# Side-chain swaps in a nanobody designed against a winged helix-turn-helix protein

The target is a winged helix-turn-helix domain-containing protein from Betaproteobacteria.

Target sequence: MNRDAQLAAIMKAIPGNESVAQRARLVTALQKLGPITTLEARRHLDVLMPAARIHELRHGQGMNILTHRLLRETEAGNLHSVGVYALHPGKWRGA

Starting nanobody, numbered sequentially along the chain: DVQLQASGGGSVQAGGSLRLSCVASQNISSFDPMGWYRQVPGSQRERVALILWVLKIYAGSVEGRFTISRDNAKNSIYLQMNNLKPEDSAVYYCRALINRLYWGQGTQVTVSS

Nothing here has been measured in an assay; all structures and all effects on binding are a model's predictions.

## Step 1. Ser29 to Asn

From what the model says, swapping Ser29 to Asn likely enhances binding. This position lies in the binder's CDR1, and neither polar side chain makes a lasting contact with the target. Elsewhere, the binder's Val54 stops resting against target Gln61, so the contacts do not explain the gain. The Asn29 design becomes the current lead.

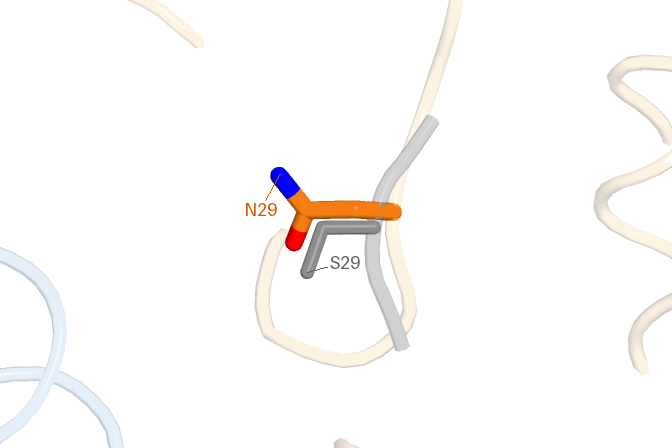
Ser29 to Asn, with the old side chain in gray and the new one in orange; target residues, blue in close-ups, are too distant to be drawn here. Each close-up shows one of several predicted models, with close polar atoms joined by dashes; the discussion ignores those that don't recur across predictions.

## Step 2. Phe31 to Val, Pro33 to Gly, Leu50 to Val and Leu97 to Arg

Phe31 to Val, Pro33 to Gly, Leu50 to Val and Leu97 to Arg, modelled together on the target: probable severe impairment. In the current lead, Phe31 lies against target Val27 and Gln31, Pro33 against Ile14 and Thr28, Leu50 against Ile14, and Leu97 against Ala9, Ile10 and Ala13. The variant cannot be placed reliably. Three swaps remove nonpolar surface and the fourth adds a charge, but their effects cannot be separated, and none is kept.

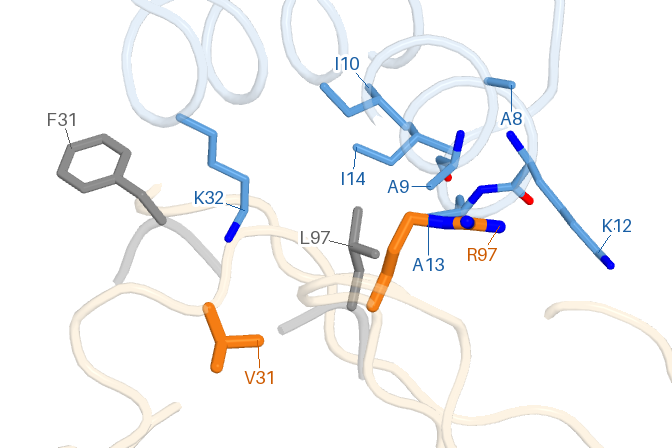
Leu97 to Arg and Phe31 to Val, laid onto the current lead's pose, with target residues including Ala9, Ile10, Ala13 and Lys32.

## Step 3. Phe31 to Trp, Pro33 to Arg, Leu50 to Glu and Leu55 to Tyr

The binder carrying Phe31 to Trp, Pro33 to Arg, Leu50 to Glu and Leu55 to Tyr is predicted to grip the target far less tightly. No dependable complex emerges. Charges replace Pro33 and Leu50 beside the target's nonpolar Ile14, while larger aromatics replace Phe31, beside target Val27, and Leu55, beside target Arg23, Ala24 and Gln61. Buried charge and crowding are both plausible causes, and the set is discarded.

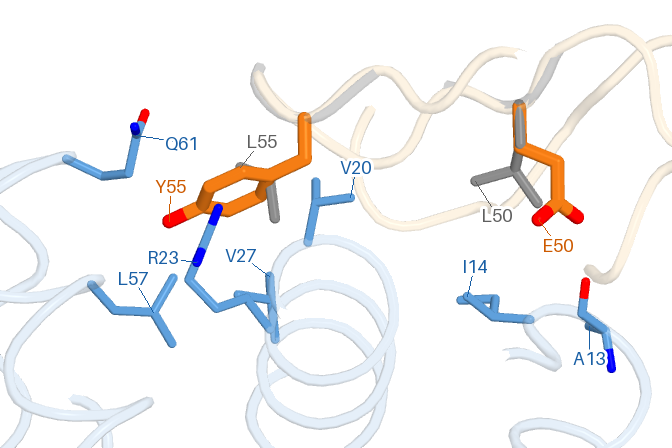
Leu55 to Tyr and Leu50 to Glu, laid onto the current lead's pose, with target residues including Ile14, Arg23 and Gln61.

## Step 4. Phe31 to His

According to the model, Phe31 to His likely diminishes binding greatly. The CDR1 phenyl ring covers Val27 and Gln31 on a target helix, whereas the histidine variant has no well-defined bound position. Histidine is smaller and more polar, which suggests that the current lead, with its present neighbouring residues, depends on the nonpolar ring. Phe31 stays.

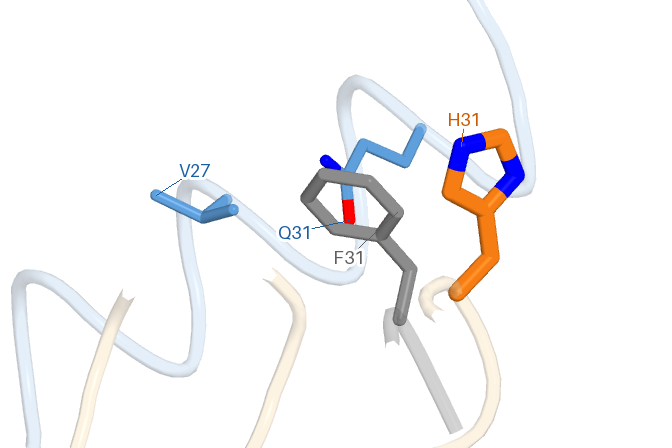
Phe31 to His, beside target Val27 and Gln31.

## Step 5. Leu101 to Thr

Leu101 to Thr, as computed on the target: probable large impairment. This CDR3 leucine rests on target Lys12 and Ala13, and with threonine the binder's placement becomes uncertain. A short, hydroxyl-bearing side chain presumably cannot cover the alanine methyl and the lysine's hydrocarbon stem as leucine does. The swap is dropped.

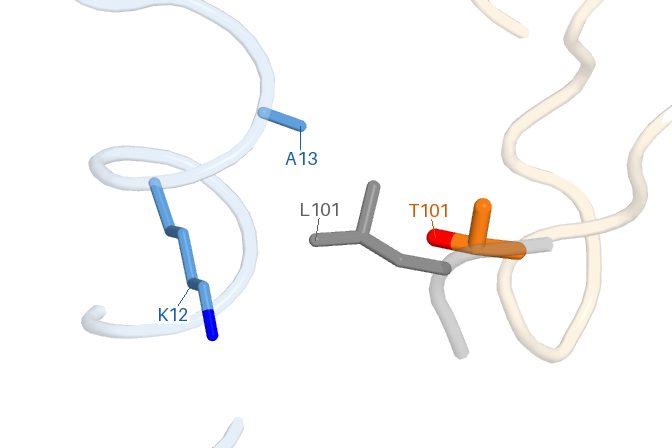
Leu101 to Thr, beside target Lys12 and Ala13.

## Step 6. Phe31 to Asn

The Phe31 to Asn form of the binder is expected to hold the target much less tightly. Asparagine offers a small polar amide where the ring meets target Val27 and Gln31, and no trustworthy arrangement is found. An amide is probably a poor partner for valine, whose side chain cannot form hydrogen bonds. The current lead is unchanged.

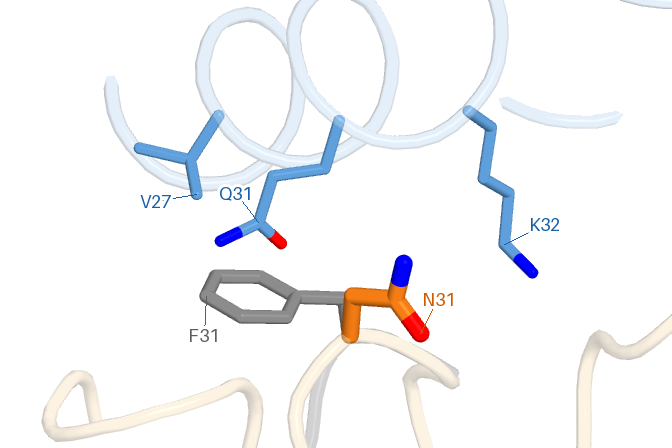
Phe31 to Asn, with target Val27, Gln31 and Lys32.

## Step 7. Phe31 to Thr

The model indicates that Phe31 to Thr likely weakens binding sharply. The variant's position is unresolved, so its contacts cannot be read. Threonine has a methyl group but branches close to the backbone, and it may fall short of target Val27 and Gln31, which the phenyl ring reaches. The swap is not adopted.

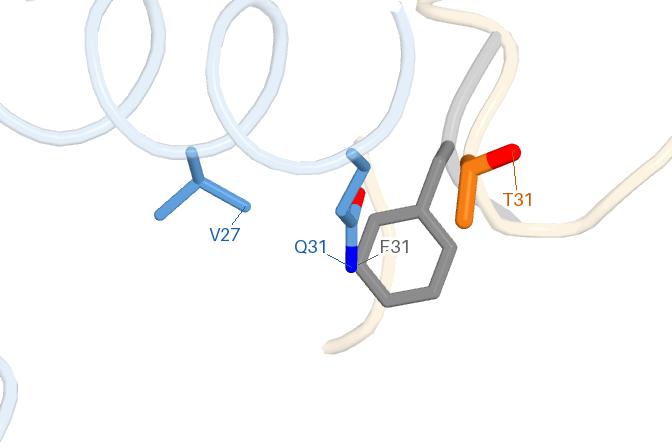
Phe31 to Thr, beside target Val27 and Gln31.

## Step 8. Leu101 to Ile

Leu101 to Ile on the target: probable impairment, by the model's estimate. Isoleucine still lies against target Lys12 and Ala13. However, the binder's Leu97 loses touch with target Ala9, while its Val54 regains target Gln61. Keeping nonpolar bulk seems to preserve the complex better than threonine does, but moving the branch point may disturb the neighbouring CDR3 packing. Leu101 is retained.

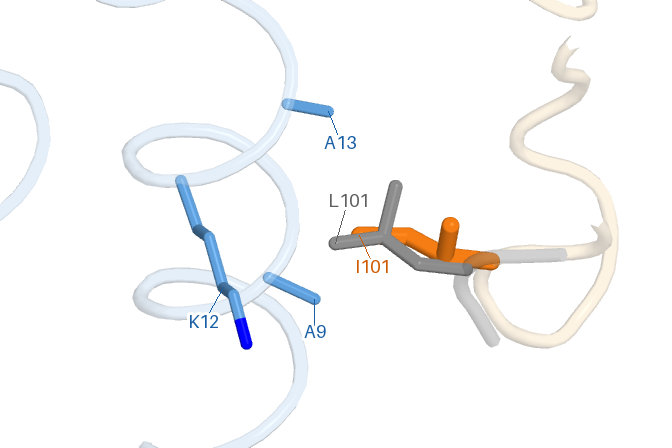
Leu101 to Ile, with target Ala9, Lys12 and Ala13.

## Step 9. Leu97 to Arg

With Leu97 to Arg alone, the binder is predicted to grip the target far more weakly. The CDR3 leucine sits on a nonpolar helical patch formed by target Ala9, Ile10 and Ala13, and the arginine variant finds no convincing fit. Those side chains offer nothing to compensate a buried charge, which is the likely difficulty. The current lead keeps Leu97.

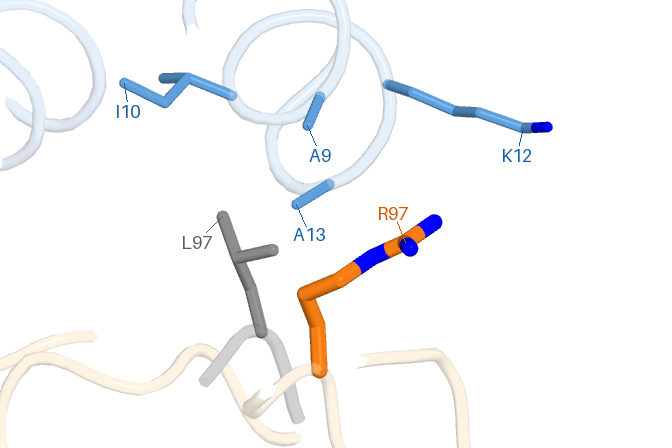
Leu97 to Arg, with target Ala9, Ile10, Lys12 and Ala13.

## Step 10. Phe31 to Gln

From the model's account, Phe31 to Gln likely reduces binding substantially. Glutamine reaches farther than asparagine, yet the complex is again poorly defined. Length alone apparently does not let a flexible, polar side chain replace the flat ring against target Val27 and Gln31. The swap is set aside.

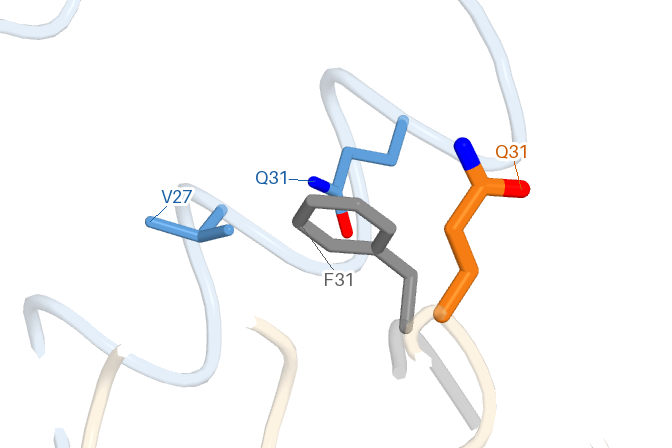
Phe31 to Gln, beside target Val27 and Gln31.

## Step 11. Phe31 to Leu

Phe31 to Leu, modelled on the target: probable major impairment. Leucine preserves nonpolar character next to target Val27 and Gln31, but even this variant cannot be positioned with confidence. In the current lead's setting, the size and shape of the ring therefore seem to matter as well as its hydrophobicity. Phe31 remains.

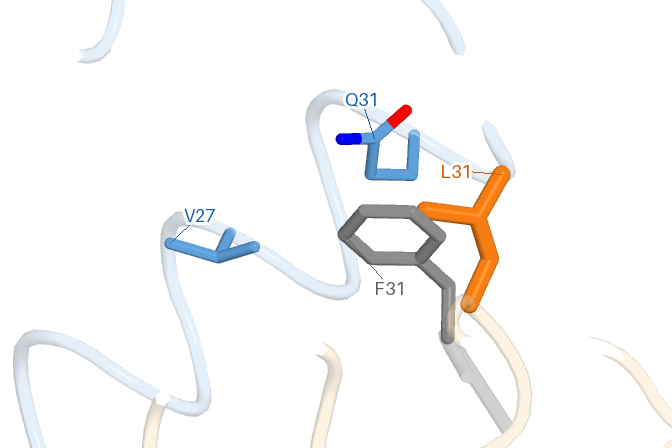
Phe31 to Leu, beside target Val27 and Gln31.

## Step 12. Leu55 to Ser

The Leu55 to Ser form is computed to hold the target far less firmly. This CDR2 leucine spans target Arg23 and Ala24 on one helical stretch and Gln61 on another. With serine, no reliable binding mode appears, perhaps because so small and polar a residue leaves the space between them unfilled. The swap is rejected.

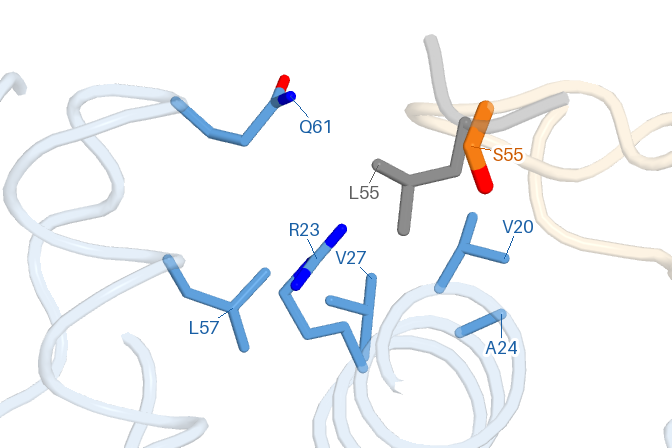
Leu55 to Ser, with target residues including Arg23, Ala24, Leu57 and Gln61.

## Step 13. Trp53 to Phe

Going by the model, Trp53 to Phe likely diminishes binding by a wide margin. The CDR2 tryptophan leans on target Gln61 and Met63, while the phenylalanine variant has no clear placement. Aromatic character alone appears insufficient, and the broader indole may be needed to span these residues. The current lead keeps Trp53.

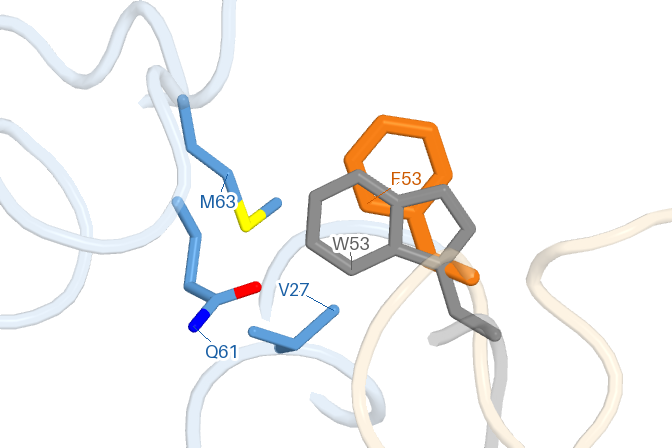
Trp53 to Phe, with target Val27, Gln61 and Met63.

## Step 14. Ser30 to Asp

Ser30 to Asp, as computed on the target: probable large improvement. Neither residue at this CDR1 position touches the target consistently, and the binder's Arg95 loses both its packing against target Ala13 and its hydrogen bond to that residue's backbone. The contacts thus leave the gain unexplained, although altered loop shape or longer-range charge attraction is conceivable. Asp30 joins Asn29 in the current lead.

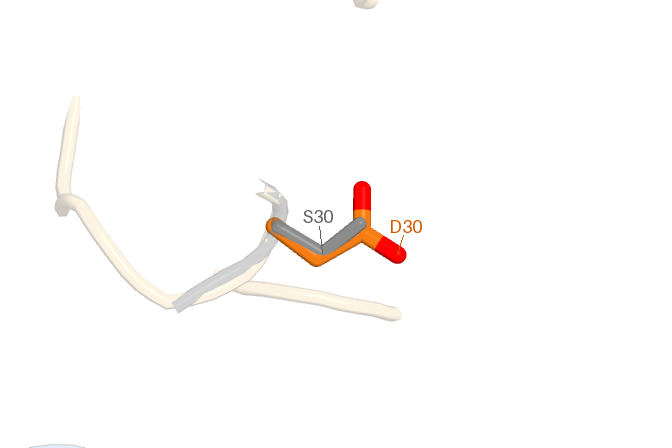
Ser30 to Asp, with no target residue near enough to be drawn.

## Step 15. Leu52 to Ala

The Leu52 to Ala form of the binder is predicted to grip the target less tightly. This CDR2 leucine fits against target Ala24, Val27 and Thr28, whereas alanine only grazes Ile14, Ala24 and Thr28. The binder's Trp53 now reaches target Val27, and its Arg95 recovers the packing and backbone hydrogen bond with target Ala13. These gains apparently fail to offset the lost bulk here, and the current lead stands.

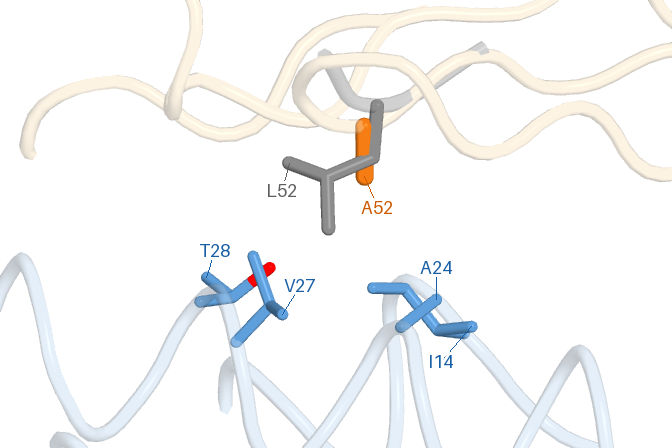
Leu52 to Ala, with target Ile14, Ala24, Val27 and Thr28.

## Step 16. Phe31 to Leu, Ile57 to Val, Leu97 to Tyr and Leu101 to Asp

From what the model says, combining Phe31 to Leu, Ile57 to Val, Leu97 to Tyr and Leu101 to Asp likely diminishes binding greatly. No credible complex results. The binder gives up its ring at target Val27, shortens the side chain covering target Val20 and Ala21, and brings both extra bulk and a charge to positions facing target Ala13. Phe31 to Leu is already damaging alone in step 11, so the other swaps cannot be judged individually. None is kept.

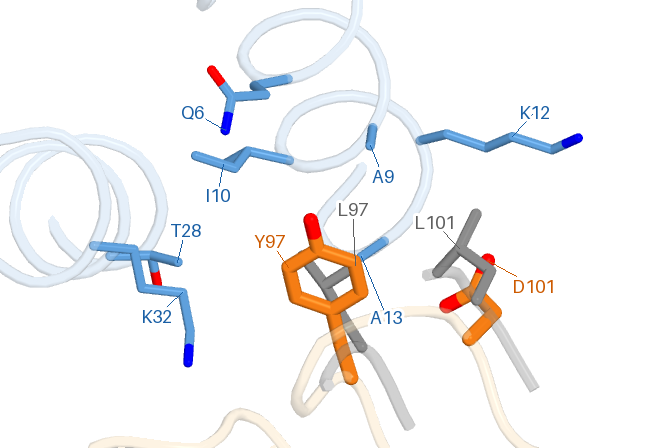
Leu97 to Tyr and Leu101 to Asp, laid onto the current lead's pose, with target residues including Ala9, Ile10, Lys12 and Ala13.

## Step 17. Phe31 to His, Leu50 to Ile, Leu52 to Ala and Val54 to Arg

Phe31 to His, Leu50 to Ile, Leu52 to Ala and Val54 to Arg, modelled together on the target: probable improvement. His31 keeps the contact with target Gln31, gives up Val27 and gains a backbone hydrogen bond to target Lys32. Ile50 rests on target Ile14 as leucine does, Ala52 makes only glancing contacts in place of leucine's close fit, and Arg54, like valine, merely brushes target Gln61. The binder's Trp53 takes over the covering of target Val27.

His31 and Ala52 are each unfavorable as single swaps, although His31 is tried alone only in a design lacking Asp30. Their effects therefore seem to depend on context, and no one swap can be credited. All four enter the current lead.

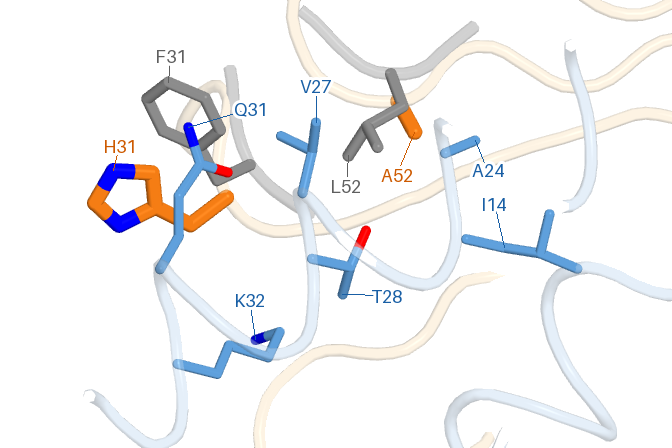
Phe31 to His and Leu52 to Ala, with target Ile14, Ala24, Val27, Thr28, Gln31 and Lys32.

## Step 18. Pro33 to Leu

The Pro33 to Leu form is expected to grip the target far less tightly. The CDR1 proline contacts target Ile14 and Thr28, whereas leucine contacts Ala13 and Ile14. The binder's Tyr37 gains a hydrogen bond to the backbone of target Ala13, but its His31 loses the bond to target Lys32, its Ile50 leaves target Ile14, and its Ile57 leaves target Ala21. Such scattered losses suggest that the compact, rigid proline helps seat the whole binding face. Pro33 is retained.

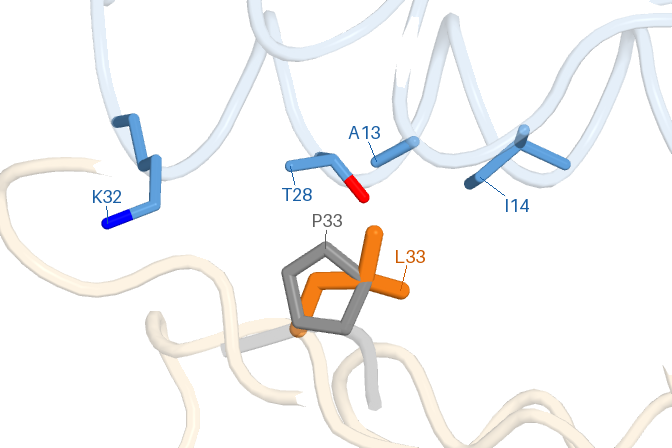
Pro33 to Leu, with target Ala13, Ile14, Thr28 and Lys32.

## The final design and what the target favors

The best design is that of step 17, predicted to bind far better than the starting nanobody. It carries Ser29 to Asn, Ser30 to Asp, Phe31 to His, Leu50 to Ile, Leu52 to Ala and Val54 to Arg, and its interface is modelled with confidence.

Final sequence: DVQLQASGGGSVQAGGSLRLSCVASQNINDHDPMGWYRQVPGSQRERVAIIAWRLKIYAGSVEGRFTISRDNAKNSIYLQMNNLKPEDSAVYYCRALINRLYWGQGTQVTVSS

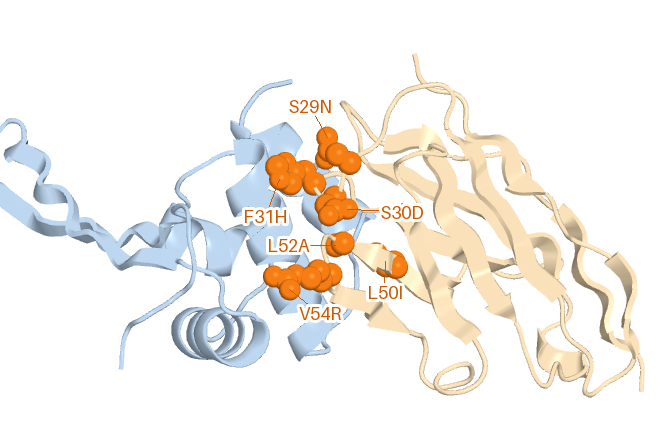
The final complex, with the target in pale blue, the binder in pale orange and the side chains that differ from the start as orange spheres.

The predictions favor a binder that covers the target's helices with closely fitting nonpolar side chains. In CDR3, this means Leu97 on target Ala9, Ile10, Ala13 and Lys32, and Leu101 on target Ala9, Lys12 and Ala13. In CDR2, it means the broad ring of Trp53 across target Val27, Gln61 and Met63, Leu55 on target Arg23, Ala24 and Gln61, and Ile57 on target Val20 and Ala21. The binder's compact Pro33 and aliphatic Ile50 cover target Ile14.

Polar contacts complete the modelled interface, although no swap tests the following directly. The binder's Asp32 forms a salt bridge with target Lys32, which also makes a hydrogen bond to the backbone of binder Ile98. Framework Arg47 pairs with target Glu18 and bonds to the backbone of target Pro15, while binder Arg95 bonds to the backbone of target Lys12.

The predictions also favor the binder's Asn29 and especially Asp30, despite their lack of steady contacts. They disfavor shrinking its Trp53, putting small polar residues at positions 55 or 101, and introducing arginine at 97 or leucine at 33; even isoleucine at 101 carries a cost. Binder positions 31 and 52 are best considered with their neighbours: phenylalanine and leucine outperform every lone replacement tried, while histidine and alanine are favored only within the final combination.